# Mutating a nanobody against a DUF2171 domain-containing protein

A valine on a helix of the target, a DUF2171 domain-containing protein, lies against aromatic rings from the starting nanobody's CDR3 loop.

Target: MNVSQIKEHLPVYAEGPGGLEGASDTHIGNIDSVEGGNYVKLTKNNAPDGQHHWFPISWVRAVDERAVYLNKTVDEVAKELLNEQPAGV

Starting binder: EVQLVESGGGVVQPGGSLRLSCAASGFEVGLNIMYWYRQAAGIERELIASINVRGITKYVDSVKGRFTISRDNSENTMYLQMNSLRAEDTGLYYCTAYLFGADPDRGGSGYDYWGQGTLVTVSS

Backbone model:
Amino acid sequence: MNVSQIKEHLPVYAEGPGGLEGASDTHIGNIDSVEGGNYVKLTKNNAPDGQHHWFPISWVRAVDERAVYLNKTVDEVAKELLNEQPAGV
Amino acid sequence: EVQLVESGGGVVQPGGSLRLSCAASGFEVGLNIMYWYRQAAGIERELIASINVRGITKYVDSVKGRFTISRDNSENTMYLQMNSLRAEDTGLYYCTAYLFGADPDRGGSGYDYWGQGTLVTVSS
Repeated sequence: MNVSQIKEHLPVYAEGPGGLEGASDTHIGNIDSVEGGNYVKLTKNNAPDGQHHWFPISWVRAVDERAVYLNKTVDEVAKELLNEQPAGV
Repeated sequence: EVQLVESGGGVVQPGGSLRLSCAASGFEVGLNIMYWYRQAAGIERELIASINVRGITKYVDSVKGRFTISRDNSENTMYLQMNSLRAEDTGLYYCTAYLFGADPDRGGSGYDYWGQGTLVTVSS
């Protein structure tokens, strides 16, 4: 995974519940920016609560030209997603 | 707010066709996996078809080759084309989505959202 591939506006997906195809990609937000080399900021326009959220870049499992894919489930994202800008950024 | 509104149900003869629509608001159809379920009287809801974020479709065996799920992202609408309808296809058809977001009344991180359903009756 190349960090420069994490471009503004890409949708971000976590692992959702299974369906006919097993575990599914669940949209959790869109990329706003990569901050401090350690965190990824999500746009507020695509957030359910209309607020920015952050996650550590270590959550990124893969990036392609269409999306960012996390190594976290929806439940893990909901519990661990940051609601405030991390310190040191 | 999230809403899903199904339409296009009706009464058809065996062998006939119907196209169901699922108009969505409050989220983008093209950014989320979406599903069709159906429910015959006295039976639990059955997942019958899905379309994922890449546009890949999957079907249960009982509808493969007869039903086609599709979407139009510009209209924020999902469709189910139903051909070669049989009496066993009679039921209430729902579109659903599993969406990320807090809902205090449901107490979770993601939620299944359902439309009200549209009735399909295949009568001889």

All structures and effects here come from computation, with nothing measured experimentally. Numbering is sequential along each chain, without an antibody scheme. Each trial mutates the parent sequence, meaning the best binder so far.

## Trial 1: Y98L

Does Y98L leave binding unchanged? No, predicted binding drops sharply. The binder's Tyr98, in CDR3, rests against target Pro17, Thr26 and Val74. With leucine, no reliable complex emerges, suggesting that a smaller hydrophobic group cannot span this patch.

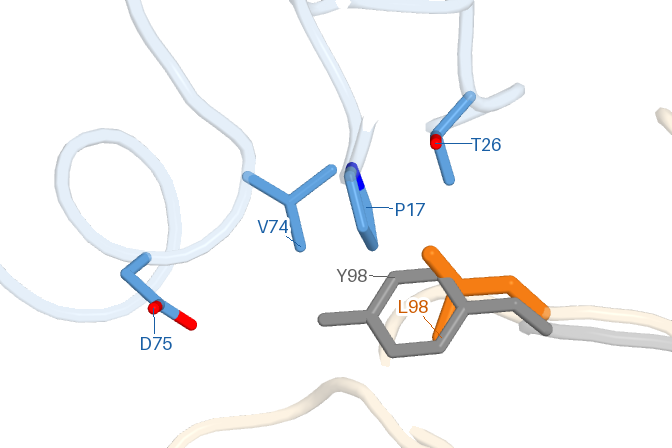
Y98L, with the old side chain gray, the new one orange, and target Pro17, Thr26, Val74 and Asp75 blue. Here and below, any dashes link polar atoms that lie close in one sampled model; some don't hold up in repeat predictions, and the text doesn't count them.

## Trial 2: R54Y

Does R54Y leave binding better or worse than in the parent sequence? Far worse, by prediction. In CDR2, Arg54 only grazes target Arg66, yet the tyrosine variant cannot be placed with confidence. Its lost positive charge may have complemented nearby target aspartates.

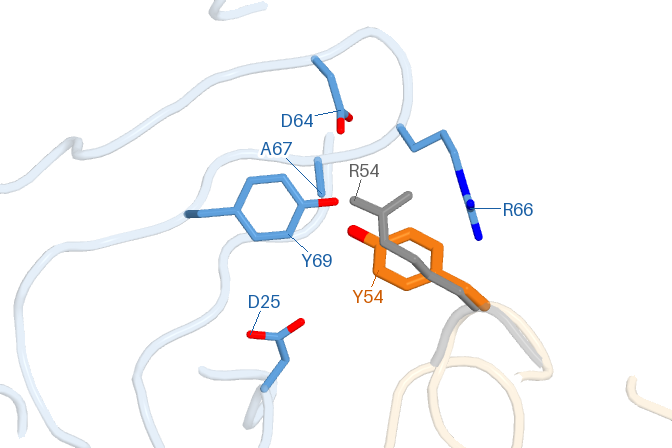
R54Y laid onto the parent's pose, near target Asp25, Asp64, Arg66 and Tyr69.

## Trial 3: S109D

Does S109D enhance binding? No, it greatly reduces predicted binding. Ser109 of CDR3 lightly touches target Val74, Asp75 and Ala78. The variant finds no convincing fit, perhaps because its new carboxylate repels the target's Asp75.

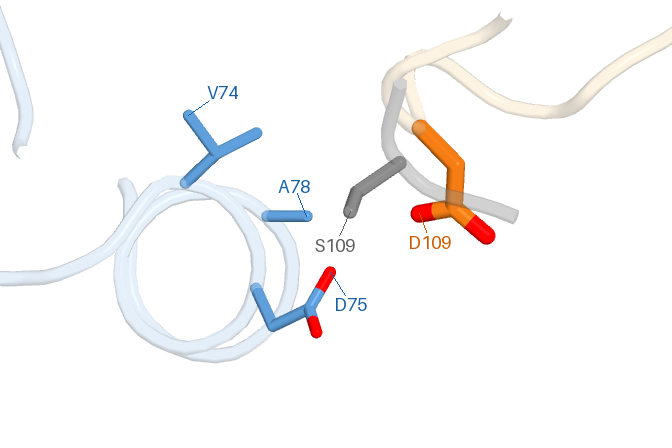
S109D beside target Val74, Asp75 and Ala78.

## Trial 4: Y98T

Is Y98T likely to gain or lose affinity? It is expected to lose a great deal, and its placement becomes uncertain. Short, polar threonine probably cannot bridge target Pro17, Thr26 and Val74 as the ring does.

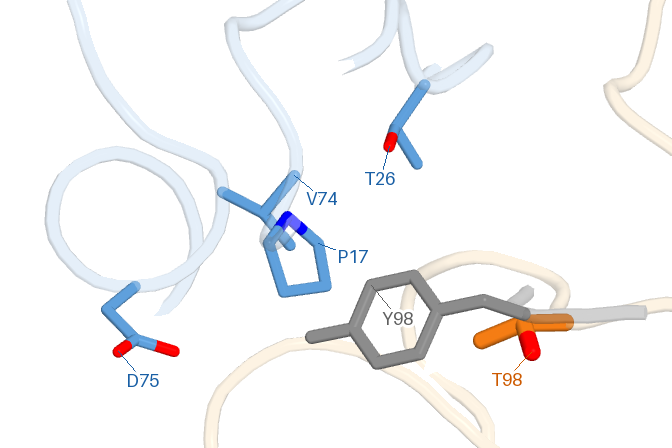
Y98T with target Pro17, Thr26 and Val74.

## Trial 5: Y98V

Would Y98V make a stronger or weaker binder? Much weaker, as modelled, again without a dependable bound structure. Valine is threonine's nonpolar counterpart, so the replacements together suggest that this patch needs tyrosine's reach and flat surface.

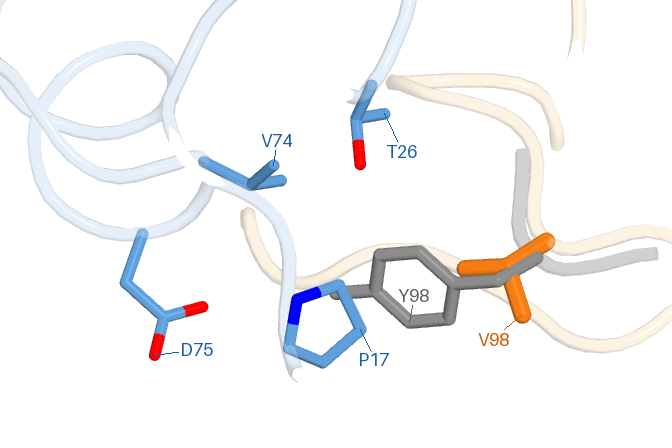
Y98V facing target Pro17, Thr26 and Val74.

## Trial 6: G110W

Does G110W leave binding unchanged? No, computed binding falls steeply. Gly110 in CDR3 just reaches target Val74, and with tryptophan no trustworthy arrangement appears. The bulky indole may crowd the interface or distort the loop.

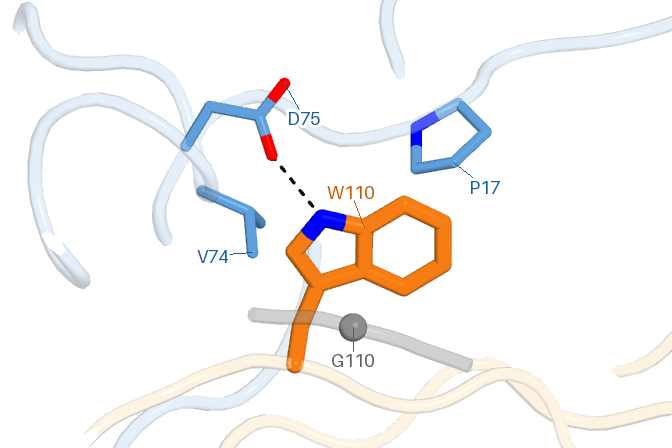
G110W near target Pro17, Val74 and Asp75.

## Trial 7: G110E

Does G110E bind better or worse than the parent sequence? Worse, in the prediction. Glutamate gives up glycine's light touch on target Val74 and finds no lasting partner. Binder Leu47 also leaves target Gly19, and binder Asn52 loses its hydrogen bond to target Glu21, suggesting a wider shift.

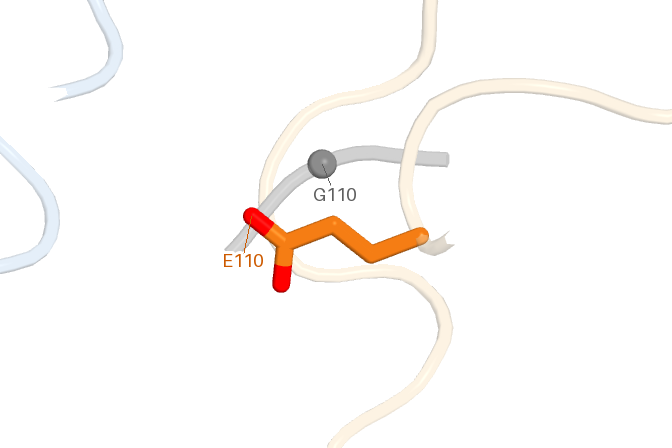
G110E, with the parent laid onto the new pose and no target residue close enough to draw.

## Trial 8: V53D

Does V53D enhance binding? No, it is predicted to reduce binding severely. Val53 of CDR2 sits against target Tyr13, whereas the variant has no credible docking position. Burying a charge against that ring is probably costly.

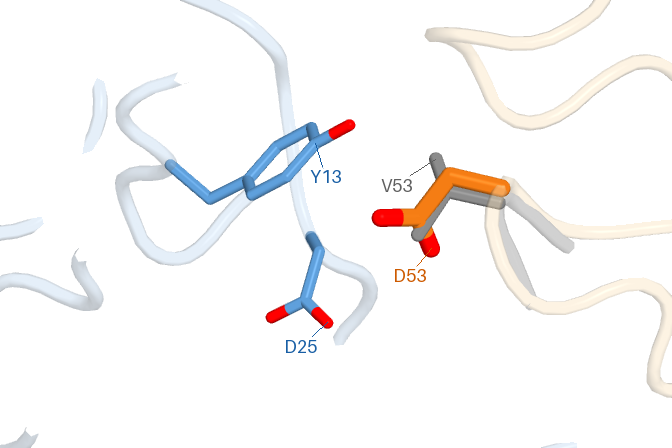
V53D laid onto the parent's pose, beside target Tyr13 and Asp25.

## Trial 9: Y35I

Should Y35I gain or lose affinity? A large loss is predicted. Tyr35 in CDR1 only skims target Pro17, Gly19 and Ser24, but isoleucine leaves the binding mode unresolved. The ring and hydroxyl may matter more than these faint contacts imply.

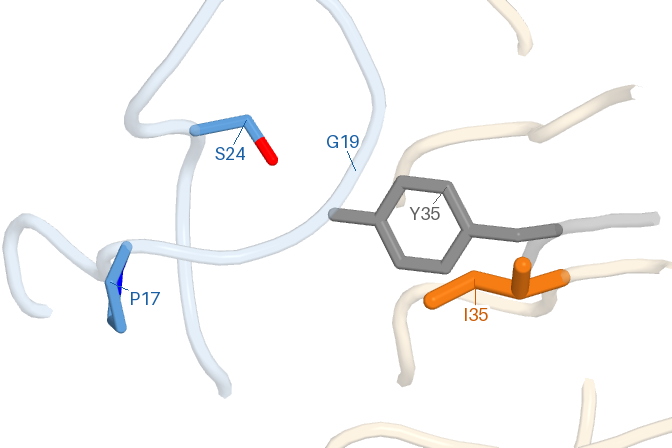
Y35I with target Pro17, Gly19 and Ser24.

## Trial 10: I33A

Would you call I33A a stronger or weaker binder? Stronger, by prediction. In CDR1, Ile33 presses on target Ser24, which alanine merely brushes. Binder Tyr35 now hydrogen-bonds to that serine, although binder Asn52 loses hold of target Glu21. Trimming the side chain plausibly lets the tyrosine approach. I33A is carried forward.

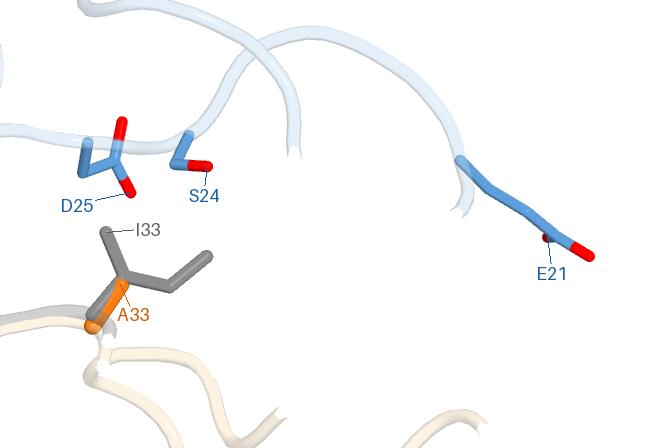
I33A beside target Glu21, Ser24 and Asp25.

## Trial 11: G110A

Is binding unchanged by G110A? No, modelled binding goes down. Alanine still grazes target Val74, but binder Tyr98, Phe100 and Ser109 lose their packing on target Thr26, Pro48 and Val74, respectively. Since even a methyl group hurts, the loop may need glycine's backbone freedom.

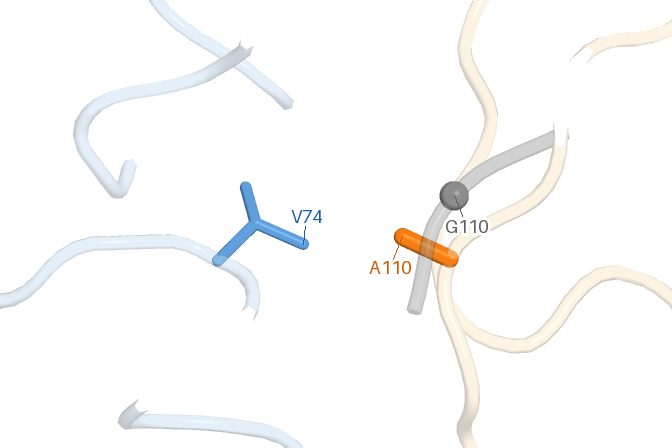
G110A next to target Val74.

## Trial 12: G101V

Does G101V leave binding better or worse? Neither; predicted binding looks about equal. Valine firms up this CDR3 position's faint contact with target Pro48, and binder Ala102 meets target His53. Binder Phe100 trades target Pro48 for Leu81, while binder Ser109 leaves target Val74 and binder Arg54 nears the like-charged target Arg66. Gains and losses seem to cancel, and glycine stays.

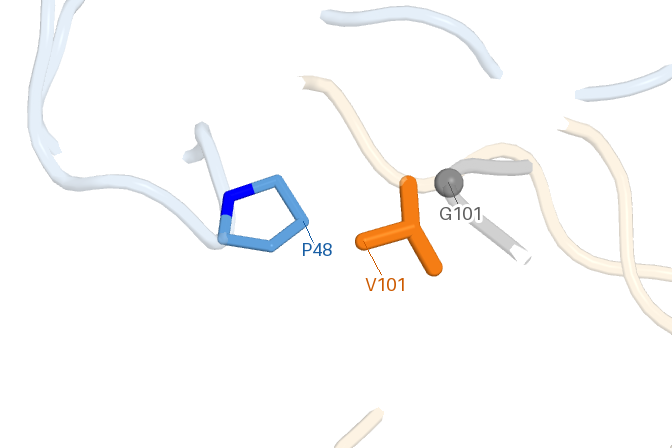
G101V next to target Pro48.

## Trial 13: A33T

Does A33T enhance binding? No, computed binding is essentially unaltered. Threonine sits more snugly on target Ser24 and hydrogen-bonds to the backbone of target Asp25. That bond, unavailable to isoleucine, may offset the added bulk. The parent sequence keeps alanine.

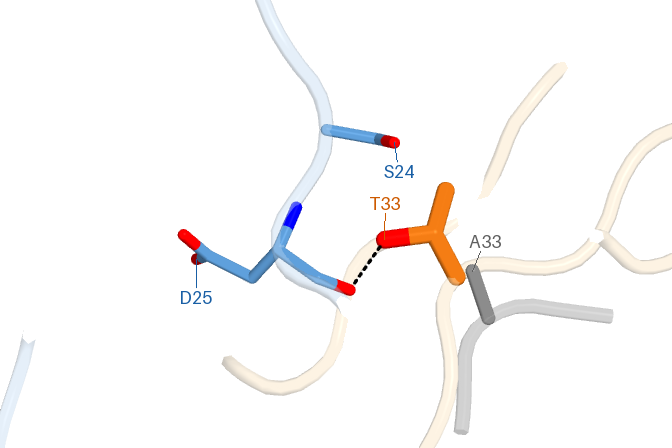
A33T with target Ser24 and Asp25.

## Trial 14: E28D

Is E28D likely to gain or lose affinity? Likely neither; predicted affinity holds. Neither acid at this CDR1 position touches the target consistently. Elsewhere, binder Arg54 exchanges a hydrogen bond to target Tyr69 for a salt bridge with target Asp25, apparently an even trade. Glutamate remains.

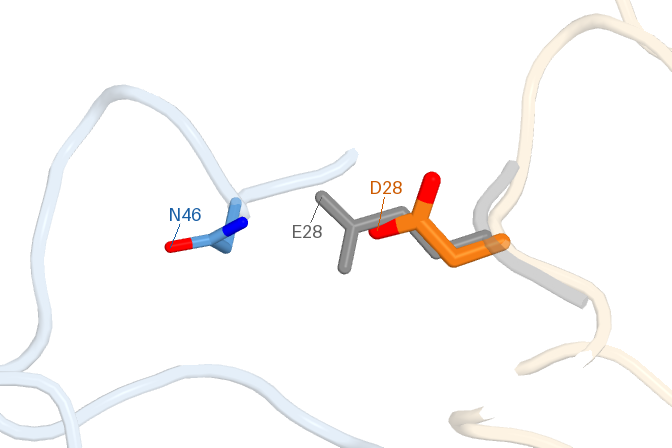
E28D with target Asn46.

## Trial 15: G108L

Would G108L give a stronger or weaker binder? Stronger, as computed. Gly108 in CDR3 has no stable partner, whereas leucine reaches target Pro48 and His53. Covering those rings with a nonpolar side chain seems to outweigh the contacts that binder Phe100 and Ser109 lose with target Pro48 and Val74. G108L joins I33A in the parent sequence.

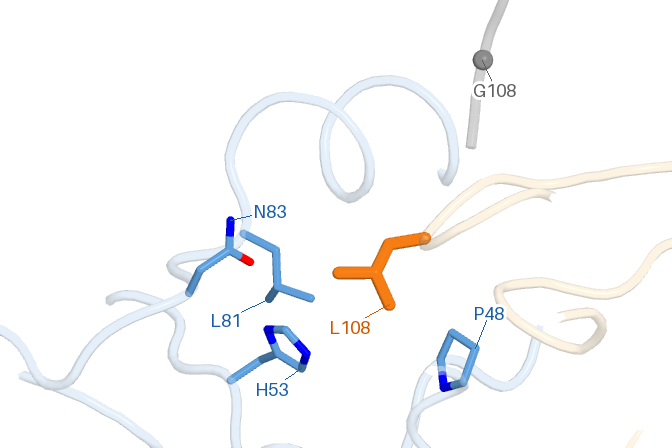
G108L, with the parent laid onto the new pose, near target Pro48, His53 and Leu81.

## Trial 16: N32T

Does N32T leave binding unchanged? No, predicted binding goes down. This CDR1 residue's glancing contact moves from target His27 to Asp25, and binder Tyr98 gains contact with target Gly16. These changes do not explain the loss.

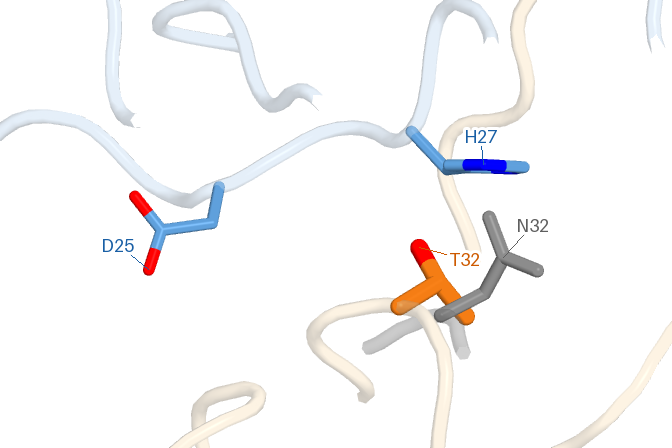
N32T near target Asp25 and His27.

## Trial 17: E28D

With G108L present, does E28D bind better or worse than the parent sequence? Neither; modelled binding is about equal. Both side chains again lack a persistent target contact, so their length probably matters little. The mutation is set aside.

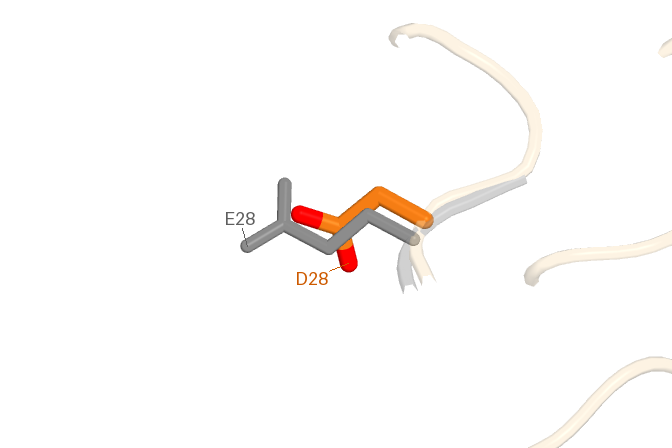
E28D, with no target residue close enough to draw.

## Trial 18: N32H

Does N32H enhance binding? No, expected binding is much the same. Histidine lies against target His27, which asparagine scarcely reaches, but the closer contact brings no evident benefit. Asparagine is retained.

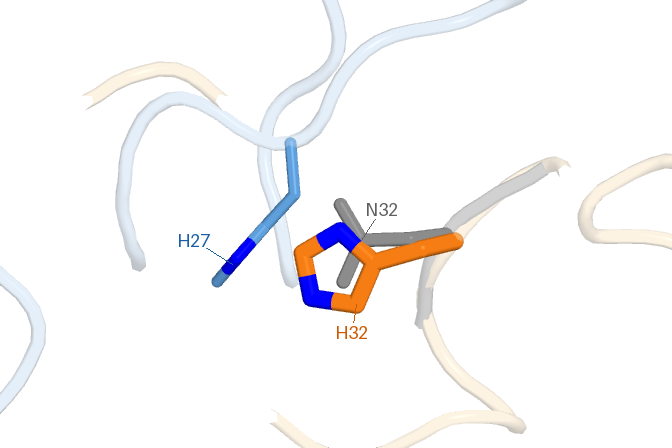
N32H beside target His27.

## Trial 19: G101V

With G108L present, is G101V likely to gain or lose affinity? It is predicted to gain. Valine, like glycine, only brushes target Pro48, but binder Phe100 and Ala102 now settle onto that proline, and binder Tyr98 onto target Gly16. Valine may therefore act by shaping CDR3. Its neutral result earlier suggests that the benefit depends on binder Leu108. G101V is kept.

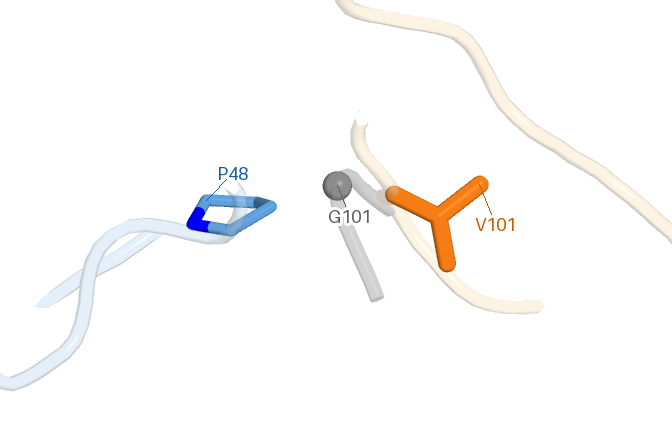
G101V near target Pro48.

## What this target wants from a binder

The best design is I33A/G101V/G108L, predicted to bind far better than the start.

Final binder: EVQLVESGGGVVQPGGSLRLSCAASGFEVGLNAMYWYRQAAGIERELIASINVRGITKYVDSVKGRFTISRDNSENTMYLQMNSLRAEDTGLYYCTAYLFVADPDRGLSGYDYWGQGTLVTVSS

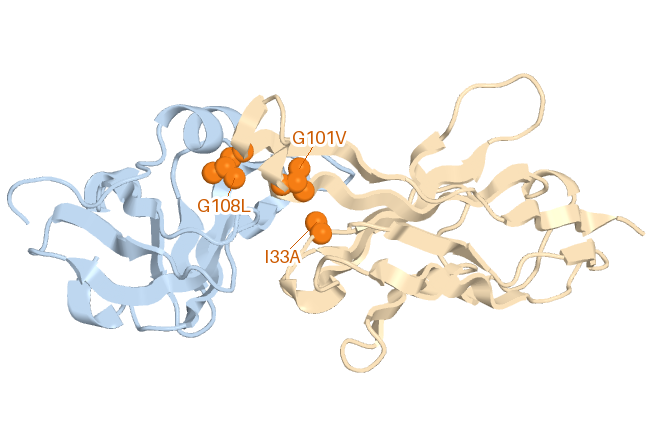
The final complex, with the target pale blue, the binder pale orange and the I33A/G101V/G108L side chains as orange spheres.

The predictions favor an aromatic, nonpolar CDR3. Binder Tyr98 covers target Gly16, Pro17 and Val74, while binder Phe100, never itself mutated, lies among target Ile28, Pro48, Val74, Val77 and Ala78. Binder Leu108 extends this surface to target Pro48, Asp49 and His53, and valine at binder position 101 helps in its company.

Elsewhere, the models favor binder Tyr35 hydrogen-bonding to target Ser24, with a small alanine or threonine at binder position 33. In CDR2 they favor nonpolar Val53 against target Tyr13, and positive Arg54, which ends up forming a salt bridge with target Asp64 and a hydrogen bond to target Tyr69. Binder Leu31, Leu47, Asn52 and Lys58 also line the interface, though no trial probes them.

On the binder, the predictions argue against shrinking Tyr35 or Tyr98, putting aspartate at 53 or 109, replacing Gly110, and placing threonine at 32, isoleucine at 33 or tyrosine at 54.